# Side-chain swaps in a nanobody against a bacterial Rossmann fold protein

The target is a predicted Rossmann fold nucleotide-binding protein from bacteria.

Target sequence: MGGGESAPPEDCAAAYRLGQLIAEEGWVLLNGGRPAGIMEASAKGAKDRGGLTIGILPGNSARHASKYIDIPVVTGMGDARNVINVLTSDAVVALPGKGGTISEVALALKNGKKVVLLNFDPGKIFETYRESGLLRNAGSPEEAVKIIRNEFCSGDRGGRPAEVVKK

Starting nanobody, numbered sequentially along the chain: QVQLVESGGGLVQVGGSLRLSCVVSGSFSSNNPMGWYRQAPGKRREMVADIPLGGRLLYAGSVKGRFTISRDNAKKTSYLQMNNVKPEDTGVYYCRLYNGRIYWGQGTQVTVSS

Predicted starting complex, target first:
């Protein structure tokens, strides 16, 4: 049972819009690649705008990838593949999720990756990372992209990966 | 060094047909994702049809059943067969190829007249 299967419609709408904006910036969308919830919605959004989509899949076959993934990367690592997503990303956007999402955020922050929480409140567990400037909050996909463009990316924008962390 | 050249655009009457071609010069593999995108006046570029890695065809809802994407790998060519065209199909059509990065053609104009 993977994450994202039962994402609320509003979170999927935000993911779709986020995908569109990532593509419009010329950034690469990187996610878990499965045809479920946040992952499918964000990939569809990016693809609709001609962006590049990369899926880091948990299983051993590309047959299970969302149809909106340009480049399926087969790992066979299950949930452990999230390390690849995090380490490859230049910035991470996390939408509302449970323990799996929280663990991915923690992994990103531990590895010095910049994280935007999009309509997601994990409580106080990451407050020291807000103080260091690694962790920011956004109330909309547009705000999330603005934060990444203006605060996380020091003028290096074209072709760089961005990740939508599933919940 | 990869270049994409679209051809086959022009004027077409409502309900008519048109076939667009995109020839790739330079490096090309049968596994390279290819697609067709269009930009109507005043709008952003949008997907029309796409062949991602693995070959499962994608179509925009507005063109499904009317347009067909295909490729001829020996000729390094992608095709978009446009049937039963409508005024809203008017725009500049761009070929897209992923080969280490995204490449775009210069575009070919399609104008649907009533």
């Amino acid at each position: 049972m993977g994450g994202g299967e039962s994402a609320p419609p509003e979170d999927c709408a935000a993911a779709y819009r986020l995908g569109q904006l990532i593509a419009e910036e010329g950034w690469v969308l990187l996610n878990g690649g499965r045809p479920a919830g946040i992952m499918e919605a964000s990939a569809k959004g990016a693809k609709d705008r001609g962006g590049l989509t990369i899926g880091i899949l948990p299983g051993n076959s590309a047959r299970h990838a969302s149809k909106y993934i340009d480049i399926p990367v087969v790992t066979g690592m299950g949930d452990a593949r999230n390390v690849i997503n995090v380490l490859t990303s230049d910035a991470v956007v996390a939408l509302p999720g449970k323990g799996g999402t929280i663990s991915e955020v923690a992994l990103a922050l531990k590895n010095g990756k910049k994280v935007v929480l999009l309509n997601f409140d994990p409580g106080k567990i990451f407050e020291t990372y807000r103080e260091s400037g690694l962790l920011r909050n956004a109330g909309s996909p547009e705000e999330a992209v603005k934060i990444i463009r203006n605060e996380f990316c020091s003028g290096d924008r074209g072709g760089r990966p961005a990740e939508v962390v599933k919940k | 060094q990869v270049q994409l050249v679209e051809s086959g655009g022009g004027l077409v009457q409502v309900g008519g047909s048109l076939r667009l071609s995109c020839v790739v010069s330079g490096s090309f593999s049968s596994n390279n994702p290819m697609g067709w995108y269009r930009q109507a006046p005043g709008k952003r570029r949008e997907m029309v049809a796409d062949i991602p890695l693995g070959g499962r065809l994608l179509y925009a809802g507005s063109v499904k059943g009317r347009f067909t994407i295909s490729r001829d790998n020996a000729k390094k060519t992608s095709y978009l067969q446009m049937n039963n065209v409508k005024p809203e199909d008017t725009g500049v059509y761009y070929c897209r190829l992923y080969n280490g990065r995204i490449y775009w053609g210069q575009g070919t104009q399609v104008t649907v007249s009533s």

Nothing here has been measured: the structures and all effects on binding are computed predictions.

## CDR2 and the region around target K47

The first swap, L58V in the binder's CDR2, is predicted to weaken binding to the target. The original leucine lies against target K47, K67 and Y68, whereas the valine design has no reliably modelled binding position. Valine is shorter and branches closer to the backbone, so it may fail to reach the tyrosine ring and the nonpolar stems of the lysines. The starting design is retained.

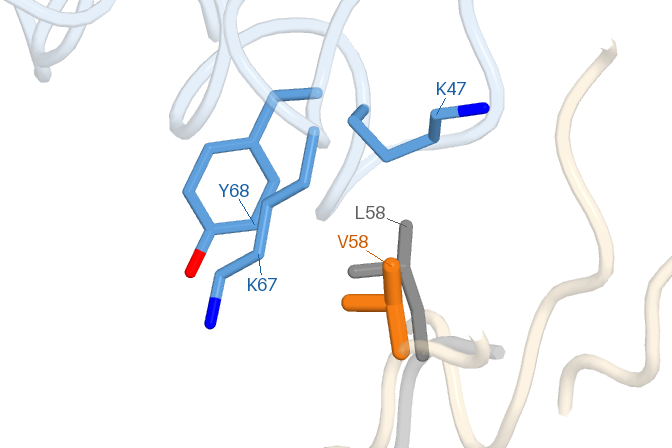
L58V beside target K47, K67 and Y68, with the old side chain in gray, the new one in orange and target residues in blue. These views use one predicted model apiece and draw its polar contacts as dashes; the discussion ignores those that don't recur across predictions.

The next design pairs D50G in CDR2 with R96T in CDR3, and here the swaps lower predicted binding sharply. In the starting design, binder D50 forms a salt bridge with target K47. Binder R96 forms another with target D70 and hydrogen-bonds to the backbone of target G50 and G51. The new design cannot be placed with confidence. Loss of charge pairing is a plausible cause, although the cost cannot be divided between the swaps. Neither is kept.

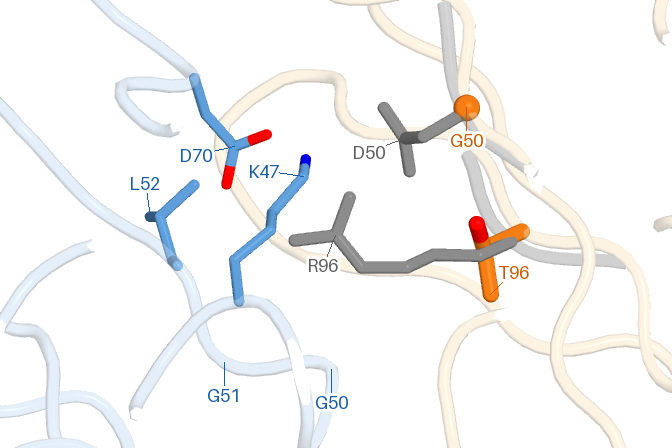
R96T and D50G, laid onto the earlier design's pose, with target K47, G50, G51, L52 and D70.

Predicted binding to the target, given P52M in CDR2, rises. The proline only grazes target K67 and I69, while methionine settles against target K47 and D70. Its long, flexible side chain probably fills space that proline cannot reach. Elsewhere, binder L53 loses contact with target P72, but close approaches of like charges also disappear, between binder D50 and target D70 and between binder R56 and target K67. This becomes the best design so far.

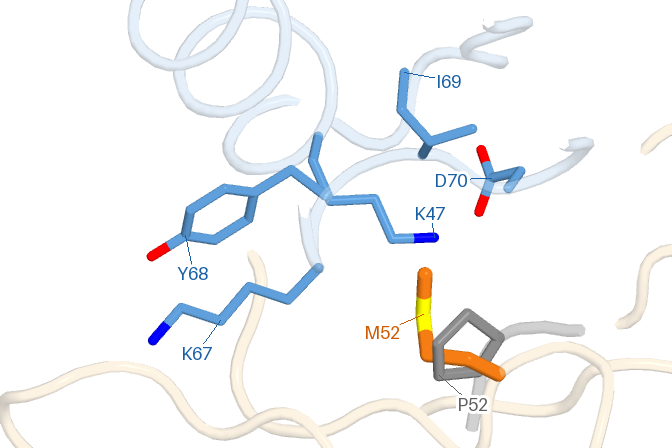
P52M with target K47, K67, Y68, I69 and D70.

## CDR3 and target D70

With Y98A added in CDR3, the binder is predicted to grip the target far better. Tyrosine rests on target L52 and I71, whereas alanine sits against target D70. Binder P33 now meets target D70 as well, and binder L53 returns to target P72, though binder D50 again comes near the like charge of target D70. Removing the ring may let the surrounding loops seat more closely. The best design so far now carries P52M and Y98A.

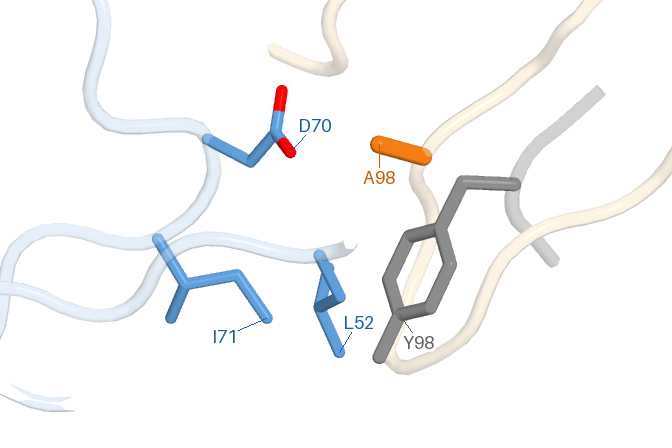
Y98A with target L52, D70 and I71.

A98H is predicted to weaken binding to the target severely. Alanine fits against target D70, but no dependable complex emerges with histidine. The result suggests that a ring at this position crowds the interface, even one that can make hydrogen bonds. Alanine stays.

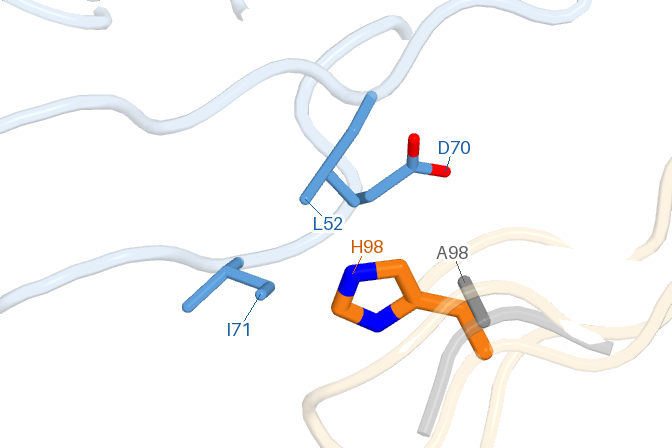
A98H, superimposed on the earlier design's pose, with target L52, D70 and I71.

Here L58W and R96F, made together, lower computed binding by a wide margin. Binder L58 previously touches target K47, K67 and Y68, and binder R96 engages target D70 and the backbone at G50 and G51. With the aromatic replacements, the binder's placement is uncertain. Phenylalanine cannot supply arginine's polar interactions and tryptophan may be too large, but this design does not separate those effects. Both swaps are dropped.

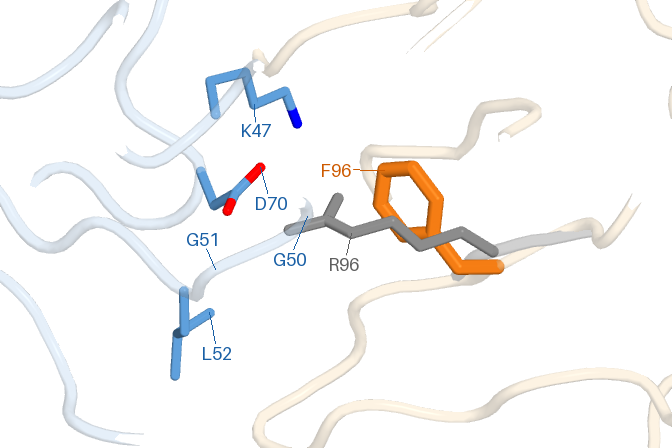
R96F, laid onto the earlier design's pose, with target K47, G50, G51, L52 and D70.

Modelled binding, given R96S alone, drops steeply. Arginine's long side chain ends in a charged group that can pair with target D70 while donating hydrogen bonds to the backbone of target G50 and G51. Serine has neither the reach nor the charge, and its design finds no well-defined position on the target. Arginine's interactions appear to outweigh any repulsion from nearby target K47, and R96 is retained.

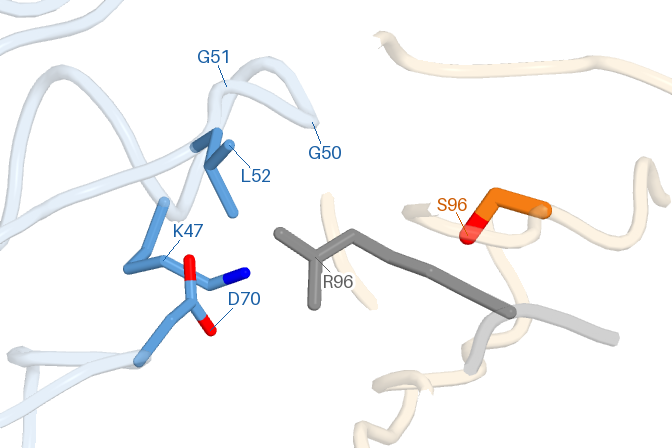
R96S with target K47, G50, G51, L52 and D70.

## The CDR2 tip and neighboring CDR1

With L53W and G54N in CDR2, the binder is expected to grip the target better. Leucine touches target P72, and tryptophan keeps that contact while extending to target A62. Binder position 54 has no lasting target contact before or after, and a hydrogen bond from binder R56 to the backbone of target A65 is lost. A broad ring covering small nonpolar residues is a reasonable explanation, but neither swap is tested alone. Both join P52M and Y98A in the best design so far.

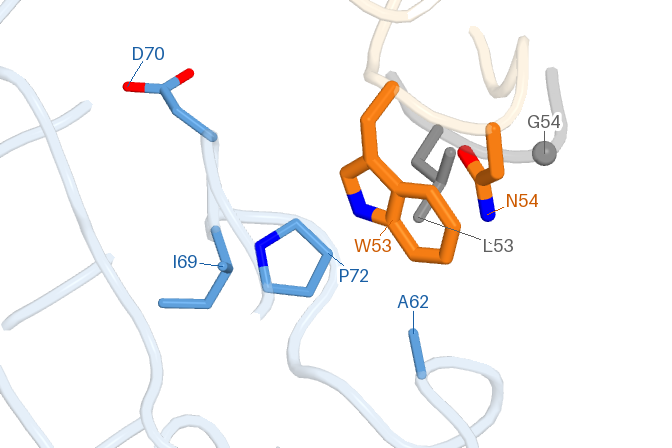
L53W and G54N with target A62, I69, D70 and P72.

M34I in CDR1 leaves predicted binding to the target essentially unchanged. Neither methionine nor isoleucine makes a persistent contact with the target, so this exchange of hydrophobic residues probably has little bearing on the interface. The swap is not carried forward.

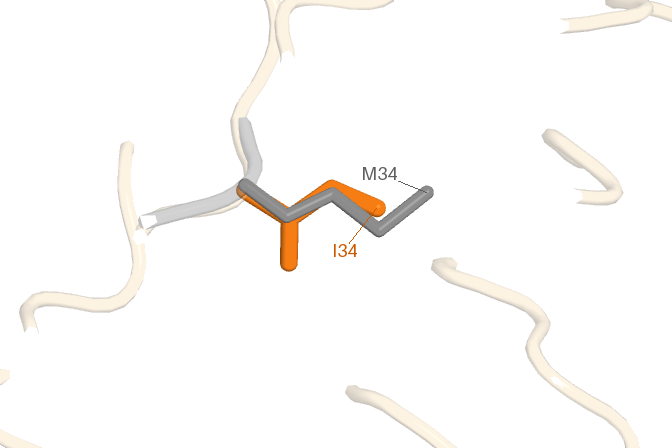
M34I, with no target residue close enough to be drawn.

## CDR3 and the target segment from G50 to L52

Here R96H greatly lowers predicted binding. Arginine links target D70 with the backbone of target G50 and G51, and the histidine design gives no trustworthy arrangement to compare with this. Although histidine can donate a hydrogen bond, it is shorter and mostly uncharged near neutral pH, which likely prevents it from doing the same job. The best design so far keeps arginine.

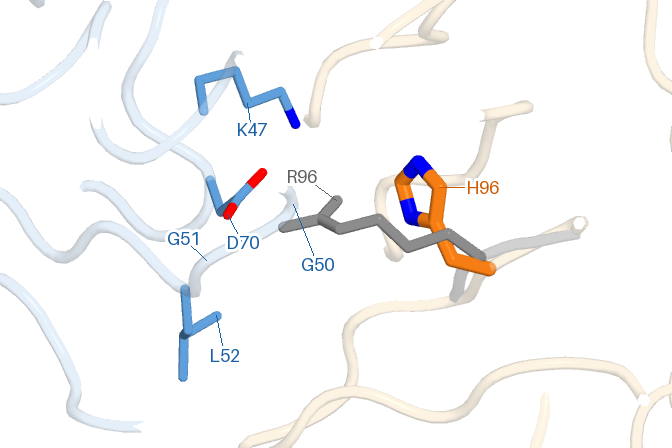
R96H, overlaid on the earlier design's pose, with target K47, G50, G51, L52 and D70.

Computed binding to the target, given A98F, drops a long way. Phenylalanine trades alanine's contact with target D70 for target L52 and I71, just where the original tyrosine lies, and binder P33 loses its hold on target D70. These hydrophobic contacts look attractive in isolation, yet the ring seems to prevent a better fit nearby. The swap is discarded.

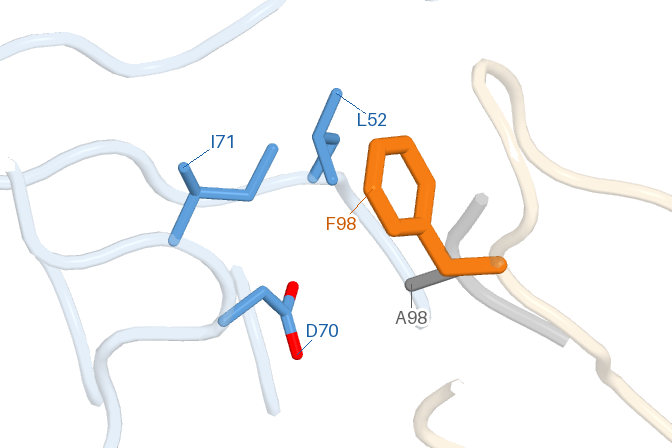
A98F with target L52, D70 and I71.

With R96I, the binder is predicted to grip the target far worse. The isoleucine design has no settled binding position, and its side chain cannot reproduce arginine's salt bridge to target D70 or the hydrogen bonds to target G50 and G51. Nonpolar bulk appears to be no better a substitute than serine or histidine, so R96 remains.

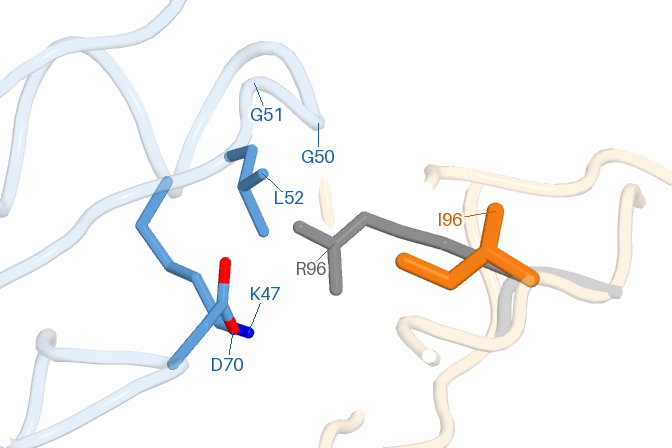
R96I, laid onto the earlier design's pose, with target K47, G50, G51, L52 and D70.

## The charged center and its flanks

D50Y strongly weakens modelled binding to the target. Binder D50 lies against target K47 and pairs with its charge, while the tyrosine design cannot be positioned reliably. The swap removes an acid from the vicinity of target D70, but any relief is apparently outweighed by the missing salt bridge, the added bulk or both. Aspartate is kept.

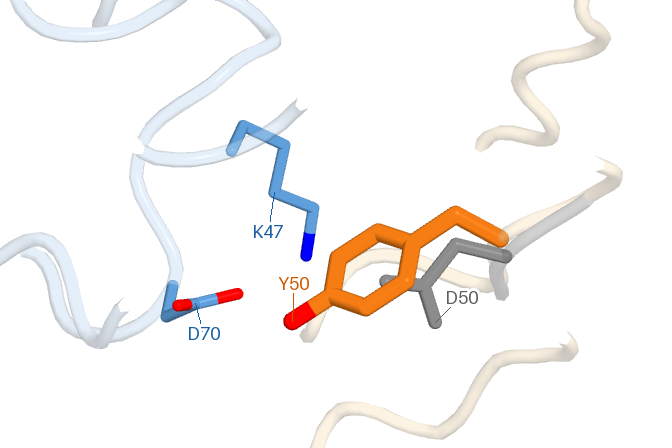
D50Y, superimposed on the earlier design's pose, with target K47 and D70.

Here P33L in CDR1 and I102R in CDR3 together lower predicted binding drastically. Beforehand, binder P33 rests on target D70, and binder I102 on target G51 and L52. Afterward, the complex is too uncertain for contacts to be assigned. Replacing proline may reshape CDR1, and arginine brings charge to a nonpolar contact, so either swap could be responsible. Neither is adopted.

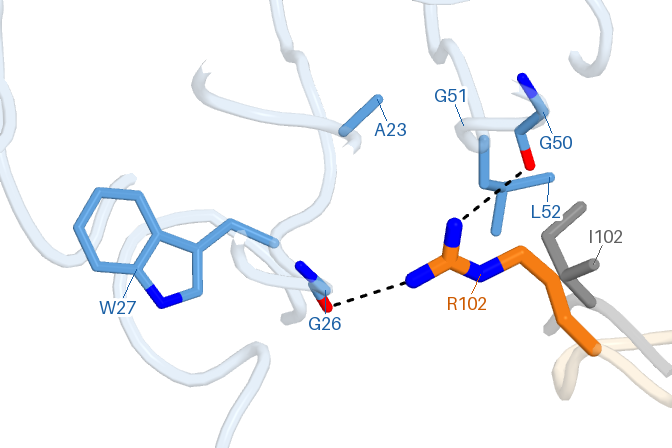
I102R with target A23, G26, W27, G50, G51 and L52.

## CDR2 and the target loop from K67 to D70

Expected binding, given L57I in CDR2, stays about level. Although its neighbors R56 and L58 in the binder touch the target, position 57 makes no consistent contact with either side chain. That probably explains why moving the branch point matters little. The best design so far retains leucine.

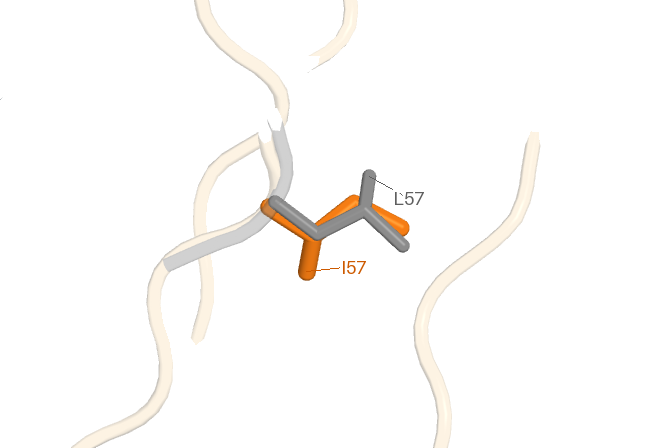
L57I, with no target residue near enough to be shown.

With M52L, the binder is predicted to grip the target about the same. Methionine leans on target K47, whereas leucine leans on target K67, and binder R56 loses its own contact with that lysine. The position appears to accept either sizable hydrophobic side chain, without depending on which lysine it meets. Methionine stays in place.

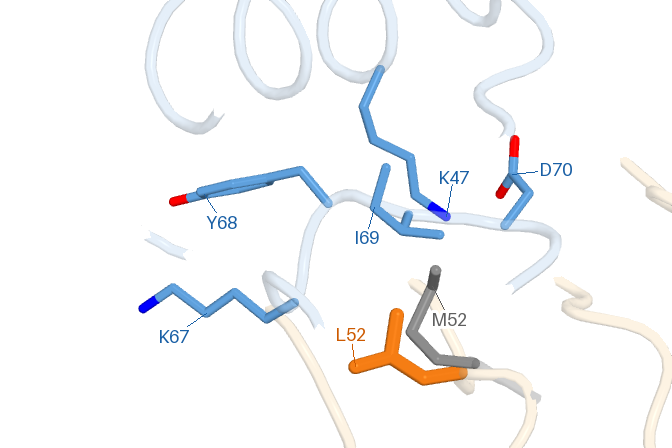
M52L with target K47, K67, Y68, I69 and D70.

Combining P33R with D50Y is predicted to weaken binding to the target greatly. The swaps replace the proline that touches target D70 and the aspartate that pairs with target K47, and no credible binding position results. Because D50Y alone already carries a large predicted penalty, this design says little about arginine at position 33, except that it does not rescue the loss. Both swaps are set aside.

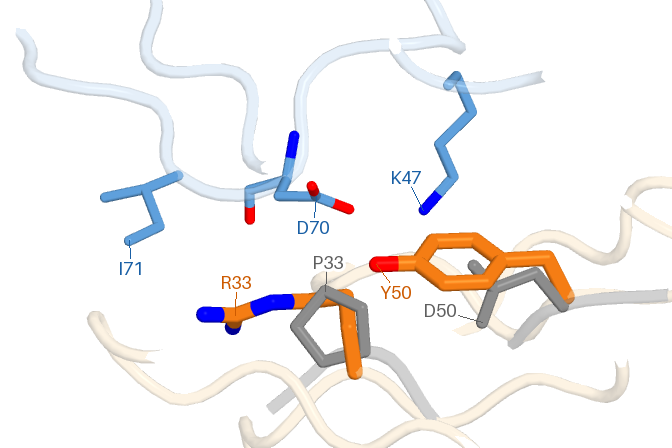
P33R and D50Y, overlaid on the earlier design's pose, with target K47, D70 and I71.

Here R56S in CDR2 lowers computed binding sharply. Arginine lies alongside target K67, and the serine design has no clearly defined placement. The contacts do not fully explain the size of the loss, since arginine and lysine share a charge and the M52L design gives up the same contact without evident cost. Arginine is retained.

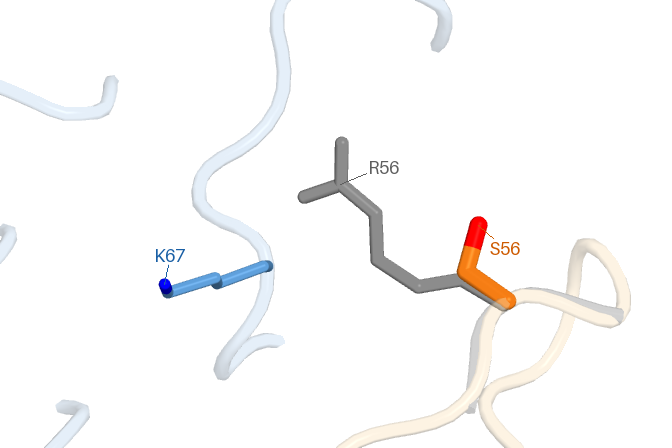
R56S, laid onto the earlier design's pose, with target K67.

## The interface as a whole

The best design overall carries P52M, L53W, G54N and Y98A. It is predicted to bind far better than the starting nanobody, and its interface is modelled with confidence.

Its sequence is: QVQLVESGGGLVQVGGSLRLSCVVSGSFSSNNPMGWYRQAPGKRREMVADIMWNGRLLYAGSVKGRFTISRDNAKKTSYLQMNNVKPEDTGVYYCRLANGRIYWGQGTQVTVSS

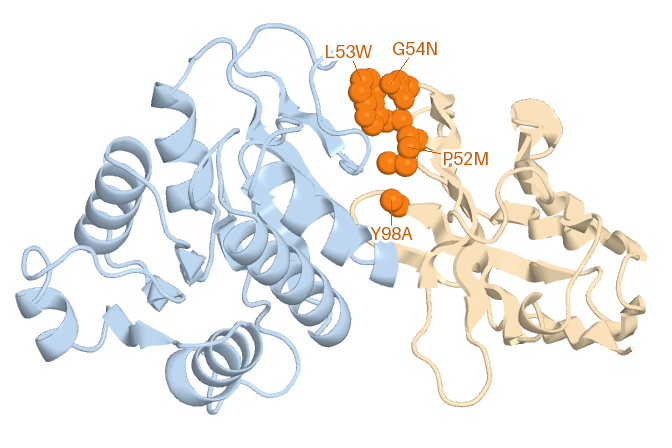
The whole final complex, with the target in pale blue, the binder in pale orange and the side chains that differ from the start as orange spheres.

The predictions favor a binder that complements target K47 and D70 with opposite charges. Aspartate at binder position 50 pairs with the lysine, and arginine at 96 pairs with the aspartate while also reaching the backbone of target G50 and G51. Beside these, they favor a small residue at binder position 98, where alanine does much better than tyrosine, phenylalanine or histidine.

In the binder's CDR2, the preferred side chains are methionine or leucine at 52, arginine at 56 and leucine at 58. Tryptophan at 53, covering target A62 and P72, is favored in company with asparagine at 54. Binder P33 and I102 also touch the target, but their individual importance is unresolved. So is that of the framework contacts, which no swap tests: binder Y37 and W104 at target G50, binder M47 at target D48, and the salt bridge from binder R44 to target E24.

The predictions argue against replacing binder D50 or R96, putting a ring at 98, or shortening the side chains at 56 and 58. Conservative swaps at binder positions 34 and 57, which make no lasting contact with the target, offer no predicted gain.